Nanobody design against a bacterial DUF2835 domain-containing protein

A tryptophan sits on a strand of our target, a bacterial DUF2835 domain-containing protein, amid hydrophobic and charged neighbors. Our binder is a nanobody, and numbering is sequential along each chain. Every structure here is predicted, and every verdict on binding comes from scoring those structures, without measurement.

Target sequence: MELYFKLTLSYQDFLPYYQGLADKVEVRESQGRILWINGRHFRRFLTENGIHGQFKLVLDDKGQFVSLERL

Starting nanobody: QVQLQESGGGLVQAGDSLRLSCAASGRISSNYAMGWFRQAPGKEREFVAASAKSSYYRDSVKGRFTISRNNAKNTVYLQMNSLKPEDTAVYYCVAADNPDVLLIRRESGYAYWGQGTQVTVSS

That tryptophan is the target's Trp36. The nanobody's CDR3 runs alongside it, making backbone hydrogen bonds to target Ile34, Trp36 and Asn38, while CDR1 and CDR2 reach target Asp23 and Glu26. We mutate the nanobody and compare each design with the working design, the best so far.

Design 1. Tyr32→Gly, in CDR1, leaves the score essentially unchanged. The tyrosine only grazes target Trp36, as does the glycine. A backbone hydrogen bond from the binder's Lys53 to target Glu26 disappears, at no evident cost. We keep the starting design.

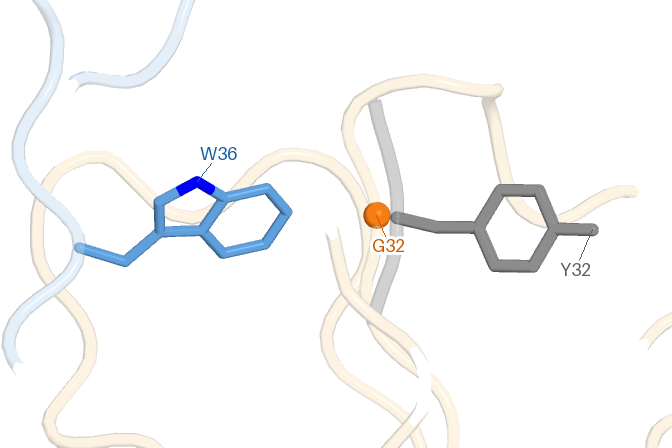
Tyr32→Gly beside target Trp36, with the old side chain gray, the new one orange and target residues blue. Each close-up shows one of several predicted models, with close polar atoms joined by dashes; some don't hold up in repeat predictions, and the text doesn't count them.

Design 2. Leu102→Tyr with Leu103→His, in CDR3, is computed to be unfavorable. Leu102 pairs its backbone with target Trp36, and Leu103 rests against target Met1 and Leu35. The mutant cannot be placed reliably. A polar histidine may suit that greasy patch poorly, but either mutation could be responsible.

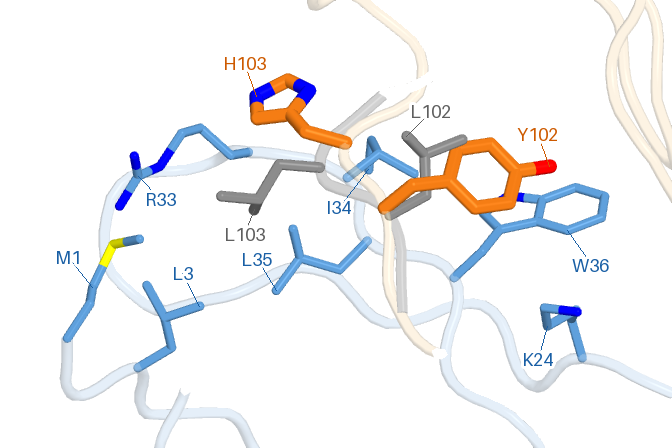
Leu102→Tyr and Leu103→His near target Met1, Leu35 and Trp36.

Design 3. Asp100→Arg is strongly disfavored by the calculation. This CDR3 aspartate forms a salt bridge with target Arg40, a hydrogen bond with His41 and a backbone pairing with Asn38. With arginine, no trustworthy complex emerges, plausibly because a positive charge now faces another.

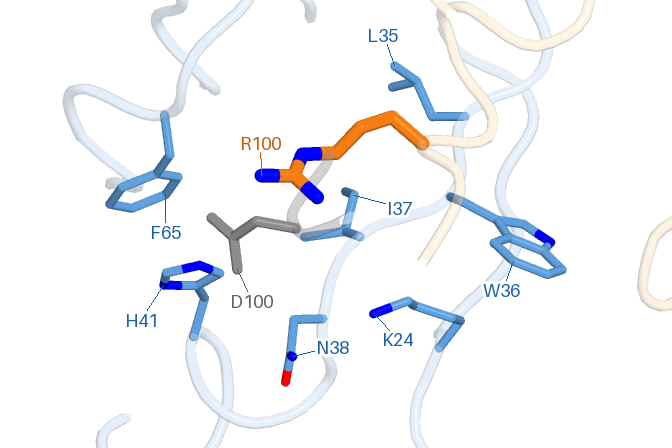
Asp100→Arg laid onto the earlier pose, near target Asn38 and His41.

Design 4. Leu103→Ser is expected to reduce affinity greatly. The leucine covers target Met1 and Leu35, whereas the serine mutant has no dependable pose. Since this mutation stands alone, we can infer that a small polar group is a poor substitute for hydrophobic bulk here.

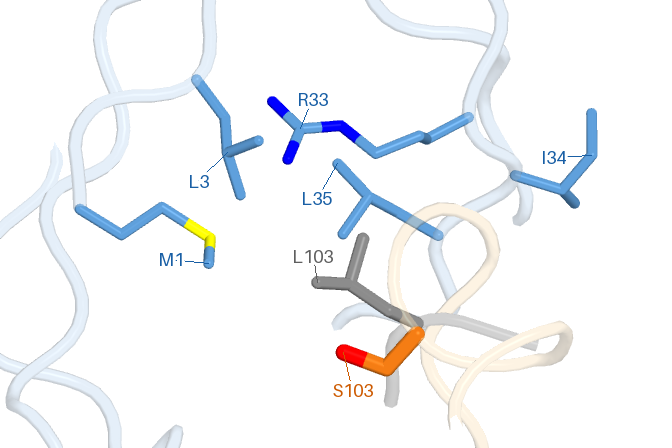
Leu103→Ser laid onto the earlier pose, near target Met1, Leu3 and Leu35.

Design 5. Asp100→Lys is far inferior by the score. Lysine cannot replace the aspartate's salt bridge to target Arg40, and the placement again becomes uncertain. Two different positive side chains give the same result, which points toward charge as the cause.

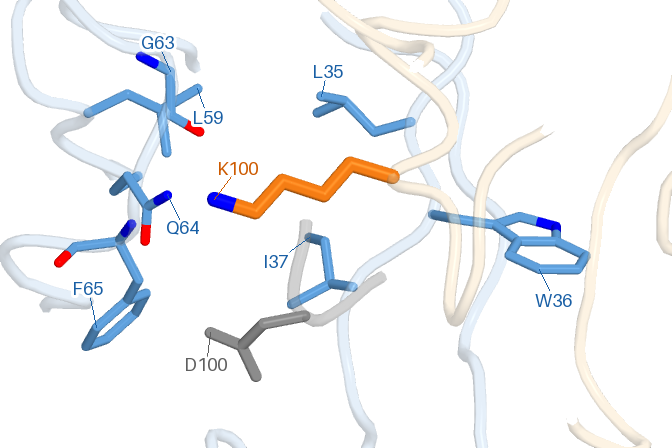
Asp100→Lys laid onto the earlier pose, near target Trp36, Ile37 and Phe65.

Design 6. Tyr56→Thr with Arg106→Tyr is computed to be about neutral. In CDR2, Tyr56 hydrogen-bonds to target Glu26 and leans on Ile34; threonine just brushes Ile34, while the binder's Ser54 picks up a bond to Glu26. In CDR3, tyrosine lies against target Arg33, removing a close pair of like charges. Losses and gains may cancel, and we retain neither mutation.

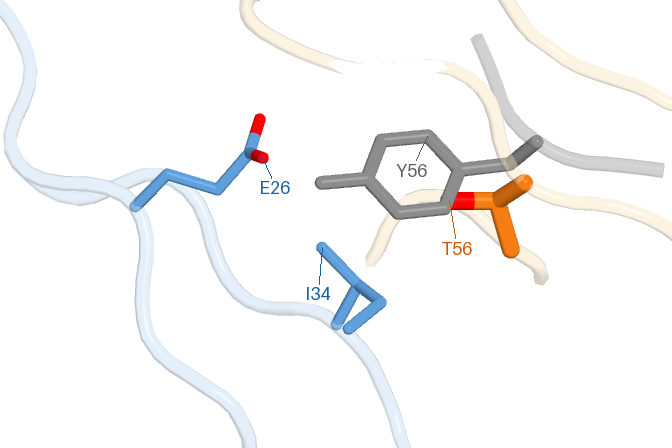
Tyr56→Thr beside target Glu26 and Ile34.

Design 7. Tyr56→His is favored by the calculation. The smaller ring preserves the hydrogen bond to target Glu26 and the packing against Glu26 and Ile34, and the binder's Ser54 also bonds to Glu26. That extra bond appeared in design 6 without a net gain, so keeping a polar ring at 56 may matter too. This becomes the working design.

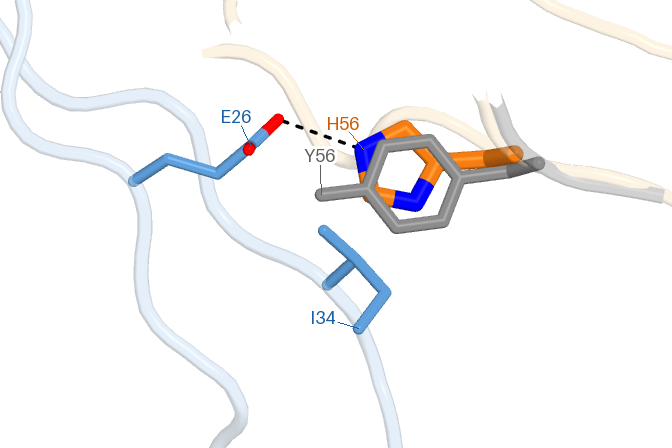
Tyr56→His beside target Glu26 and Ile34.

Design 8. With Leu102→Ile, the design is inferior by the score. Both isomers pair with the backbone of target Trp36 and press against that residue. Elsewhere, however, the binder's Ala33 loses contact with Trp36, and its Leu103 with target Met1. Branching next to the backbone may shift the loop enough to loosen these contacts.

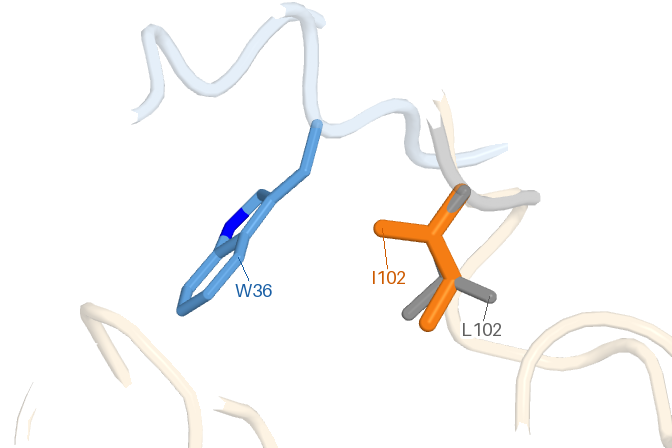
Leu102→Ile beside target Trp36.

Design 9. Ile104→Ala with Arg105→Ser, in CDR3, is expected to enhance affinity. Alanine keeps the backbone pairing and packing with target Ile34 but gives up isoleucine's contact with Trp36. Position 105 is marginal either way, skimming target Ile34 before and Arg33 after.

Around them, the binder's Lys53 gains a hydrogen bond to target Tyr17, Leu103 trades target Met1 for Leu3, Arg106 reaches Met1, and His56 stops packing against Glu26. Smaller side chains may let the loop settle differently, though we cannot credit either alone. Both enter the working design.

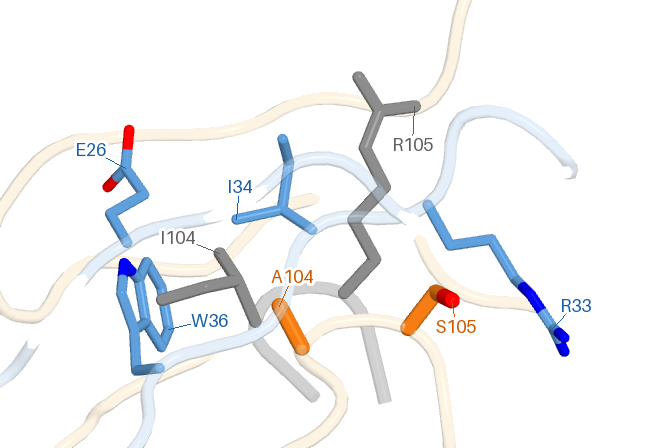
Ile104→Ala and Arg105→Ser near target Arg33, Ile34 and Trp36.

Design 10. For Leu103→Ile with Arg106→Asp, the calculation shows no clear preference. Isoleucine keeps leucine's contacts with target Leu3, Arg33 and Leu35, and adds Leu59. Aspartate gives up arginine's contact with target Met1 and its hydrogen bond to the Asp60 backbone. The effects may offset each other, and the working design stands.

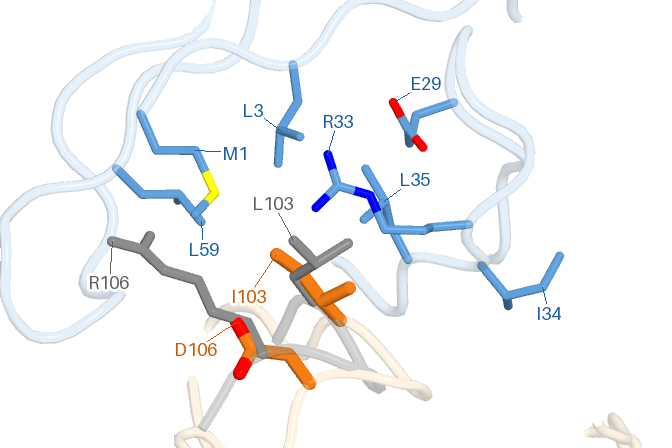
Leu103→Ile and Arg106→Asp near target Met1, Leu3, Arg33, Leu35 and Leu59.

Design 11. Ser54→Ile, in CDR2, is disfavored by the calculation. Serine hydrogen-bonds to target Glu26; isoleucine bonds only through its backbone and sets a hydrocarbon against that acidic residue. The binder's Leu103 also loses target Leu3. A branched, greasy side chain may fit awkwardly here.

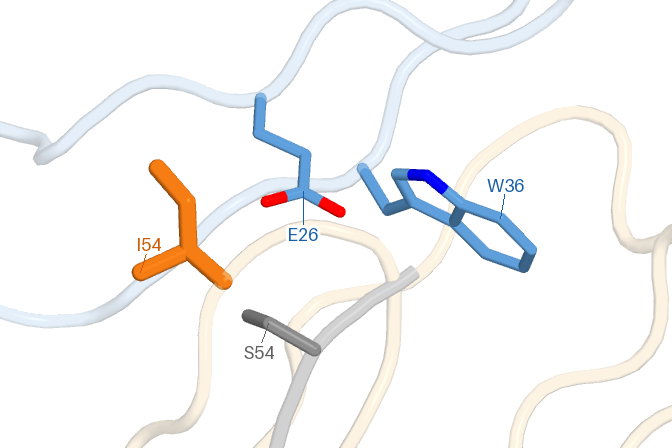
Ser54→Ile near target Glu26 and Trp36.

Design 12. Ser54→Gly makes no appreciable difference to the score. The hydrogen bond to target Glu26 goes, leaving only a glancing contact with Trp36. So that bond seems dispensable, and isoleucine's penalty more likely comes from what it adds. Serine stays.

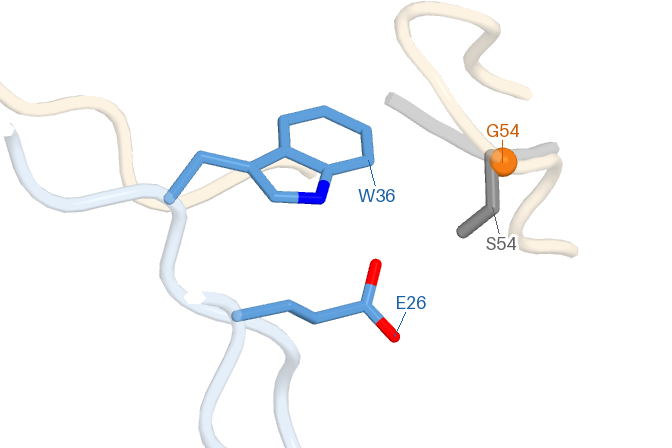
Ser54→Gly near target Glu26 and Trp36.

Design 13. Ser54→Thr with Asp100→Glu is expected to reduce affinity. Threonine still bonds to target Glu26. Glutamate retains the bonds to target Asn38, Arg40 and His41, but no longer nestles against His41, and the binder's Leu103 loses target Leu3. The longer acid or the branch at 54 could be the cause; we cannot separate them.

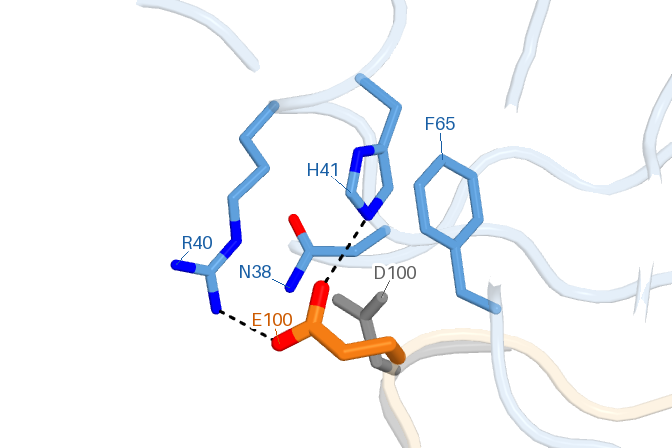
Asp100→Glu near target Asn38, Arg40 and His41.

Design 14. Val101→Asn with Leu102→Ile is computed to be highly unfavorable. Val101 sits against target Leu59 and Phe65, and Leu102 against Trp36; the mutant has no reliable placement. Leu102→Ile alone cost less in design 8, on an earlier background, which suggests that an amide in valine's hydrophobic niche adds to the damage.

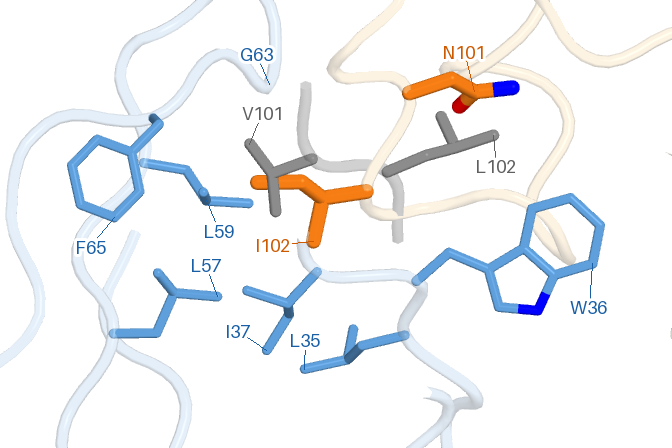
Val101→Asn and Leu102→Ile near target Trp36, Leu59 and Phe65.

Design 15. Asn31→Phe, in CDR1, is superior by the score. The asparagine, which initially bonded to target Asp23, by now has no persistent contact, and the phenylalanine has none either. Next door, the binder's Tyr32 comes to rest on target Lys24 and Trp36. The benefit may be indirect, through the shape of the loop. We carry Phe31 into the working design.

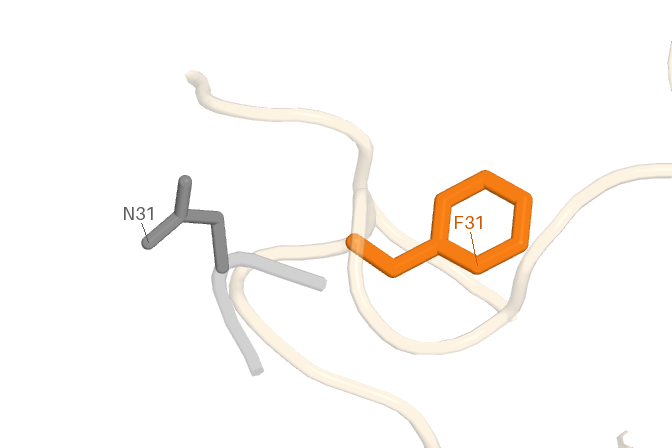
Asn31→Phe with the old binder laid onto the new pose, and no target residue close enough to draw.

Design 16. The calculation heavily disfavors Pro99→Leu with Leu102→Met. The backbone of Pro99 hydrogen-bonds to target Lys24, while Leu102 pairs with and lies against Trp36. The mutant yields no credible pose. Losing proline's rigidity could unsettle CDR3, although methionine may contribute as well.

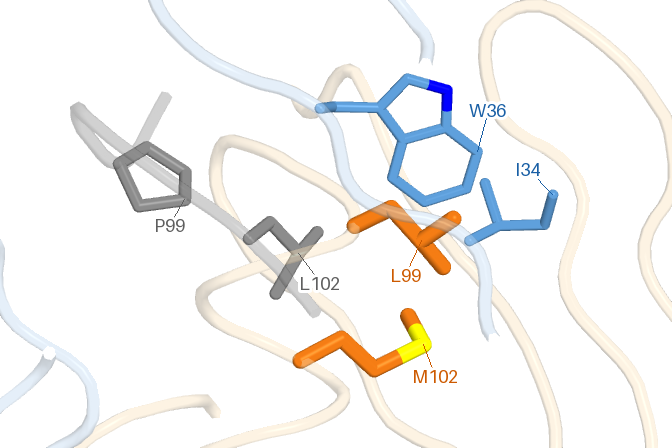
Pro99→Leu and Leu102→Met laid onto the earlier pose, near target Ile34 and Trp36.

Design 17. Ser54→Asn is expected to leave affinity about the same. Asparagine maintains the hydrogen bond to target Glu26 and adds some packing against it. Like serine, it is polar and unbranched next to the backbone, which may explain the tolerance. We keep serine.

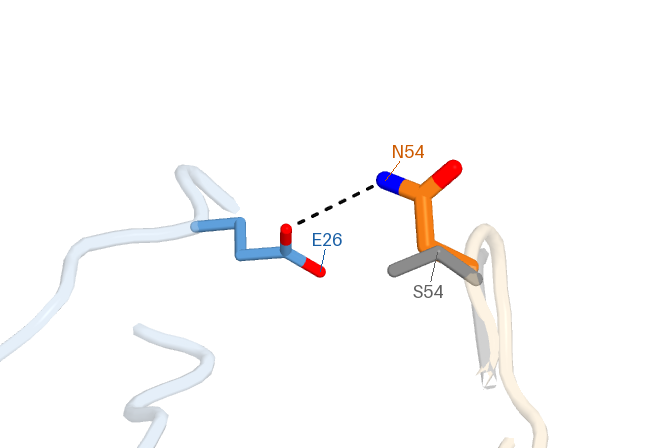
Ser54→Asn beside target Glu26.

Design 18. Ala52→Leu with Lys53→Tyr, in CDR2, is about level by the score. Leucine keeps alanine's contact with target Trp36 and adds Lys24. Tyrosine, replacing a lysine now only loosely engaged, lies against target Lys24 and bonds to its backbone. The binder's Phe31 and Pro99 gain packing with target Asp23 and Lys24, respectively, but its Tyr32 loses Lys24 and Trp36. This looks like an even trade, and we adopt neither mutation.

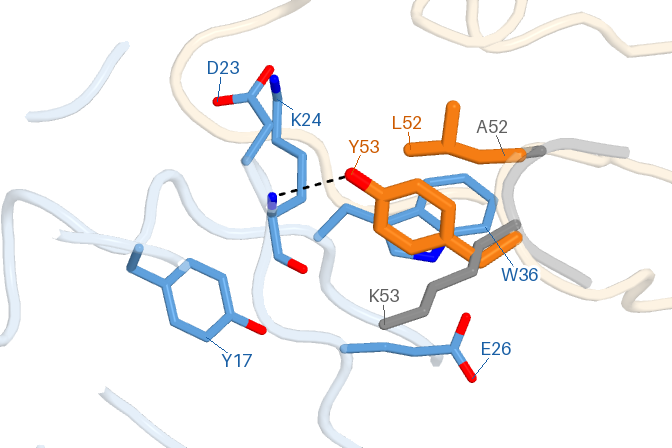
Ala52→Leu and Lys53→Tyr near target Asp23, Lys24 and Trp36.

Design 19. Lys53→Tyr with Ser54→Asn is neither favored nor disfavored by the calculation. Lysine's faint contacts with target Tyr17, Lys24, Glu26 and Trp36 give way to a tyrosine with no lasting partner, while asparagine preserves the bond to Glu26. Position 53 appears to contribute little, and the working design is unchanged.

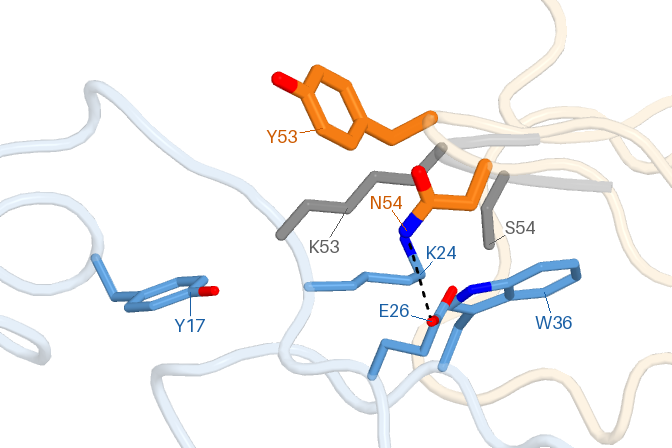
Lys53→Tyr and Ser54→Asn near target Tyr17, Lys24, Glu26 and Trp36.

Our best overall is design 15, which carries Asn31→Phe, Tyr56→His, Ile104→Ala and Arg105→Ser. It is far superior to the start by the score, and its interface is predicted with confidence.

Final nanobody: QVQLQESGGGLVQAGDSLRLSCAASGRISSFYAMGWFRQAPGKEREFVAASAKSSHYRDSVKGRFTISRNNAKNTVYLQMNSLKPEDTAVYYCVAADNPDVLLASRESGYAYWGQGTQVTVSS

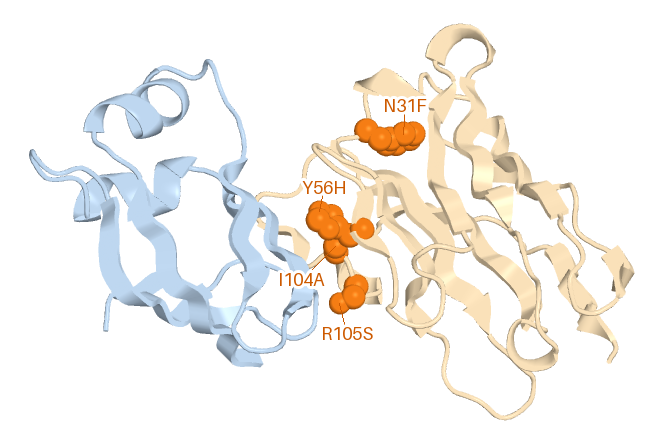
The final complex, with the target pale blue, the binder pale orange and the side chains that differ from the start as orange spheres.

So what does this target want? The predictions favor a CDR3 whose backbone pairs with target Ile34, Trp36 and Asn38, through binder positions 104, 102 and 100. They favor aspartate at 100, facing target Arg40 and His41; valine at 101, against Ile37, Leu59 and Phe65; leucine at 102, on Trp36; and an aliphatic side chain at 103, over Met1, Leu3 and Leu35. Small residues at 104 and 105 are favored as a pair.

Outside CDR3, they favor histidine at binder position 56, bonding to target Glu26, and phenylalanine at 31, perhaps for helping Tyr32 reach target Lys24 and Trp36. Position 54 accepts serine, glycine or asparagine, and 53 and 106 appear flexible.

The predictions argue against a positive charge at binder position 100, serine at 103, and isoleucine at 54 or 102. A polar residue at 101 and the loss of Pro99 also look risky, although we see each only alongside a second mutation.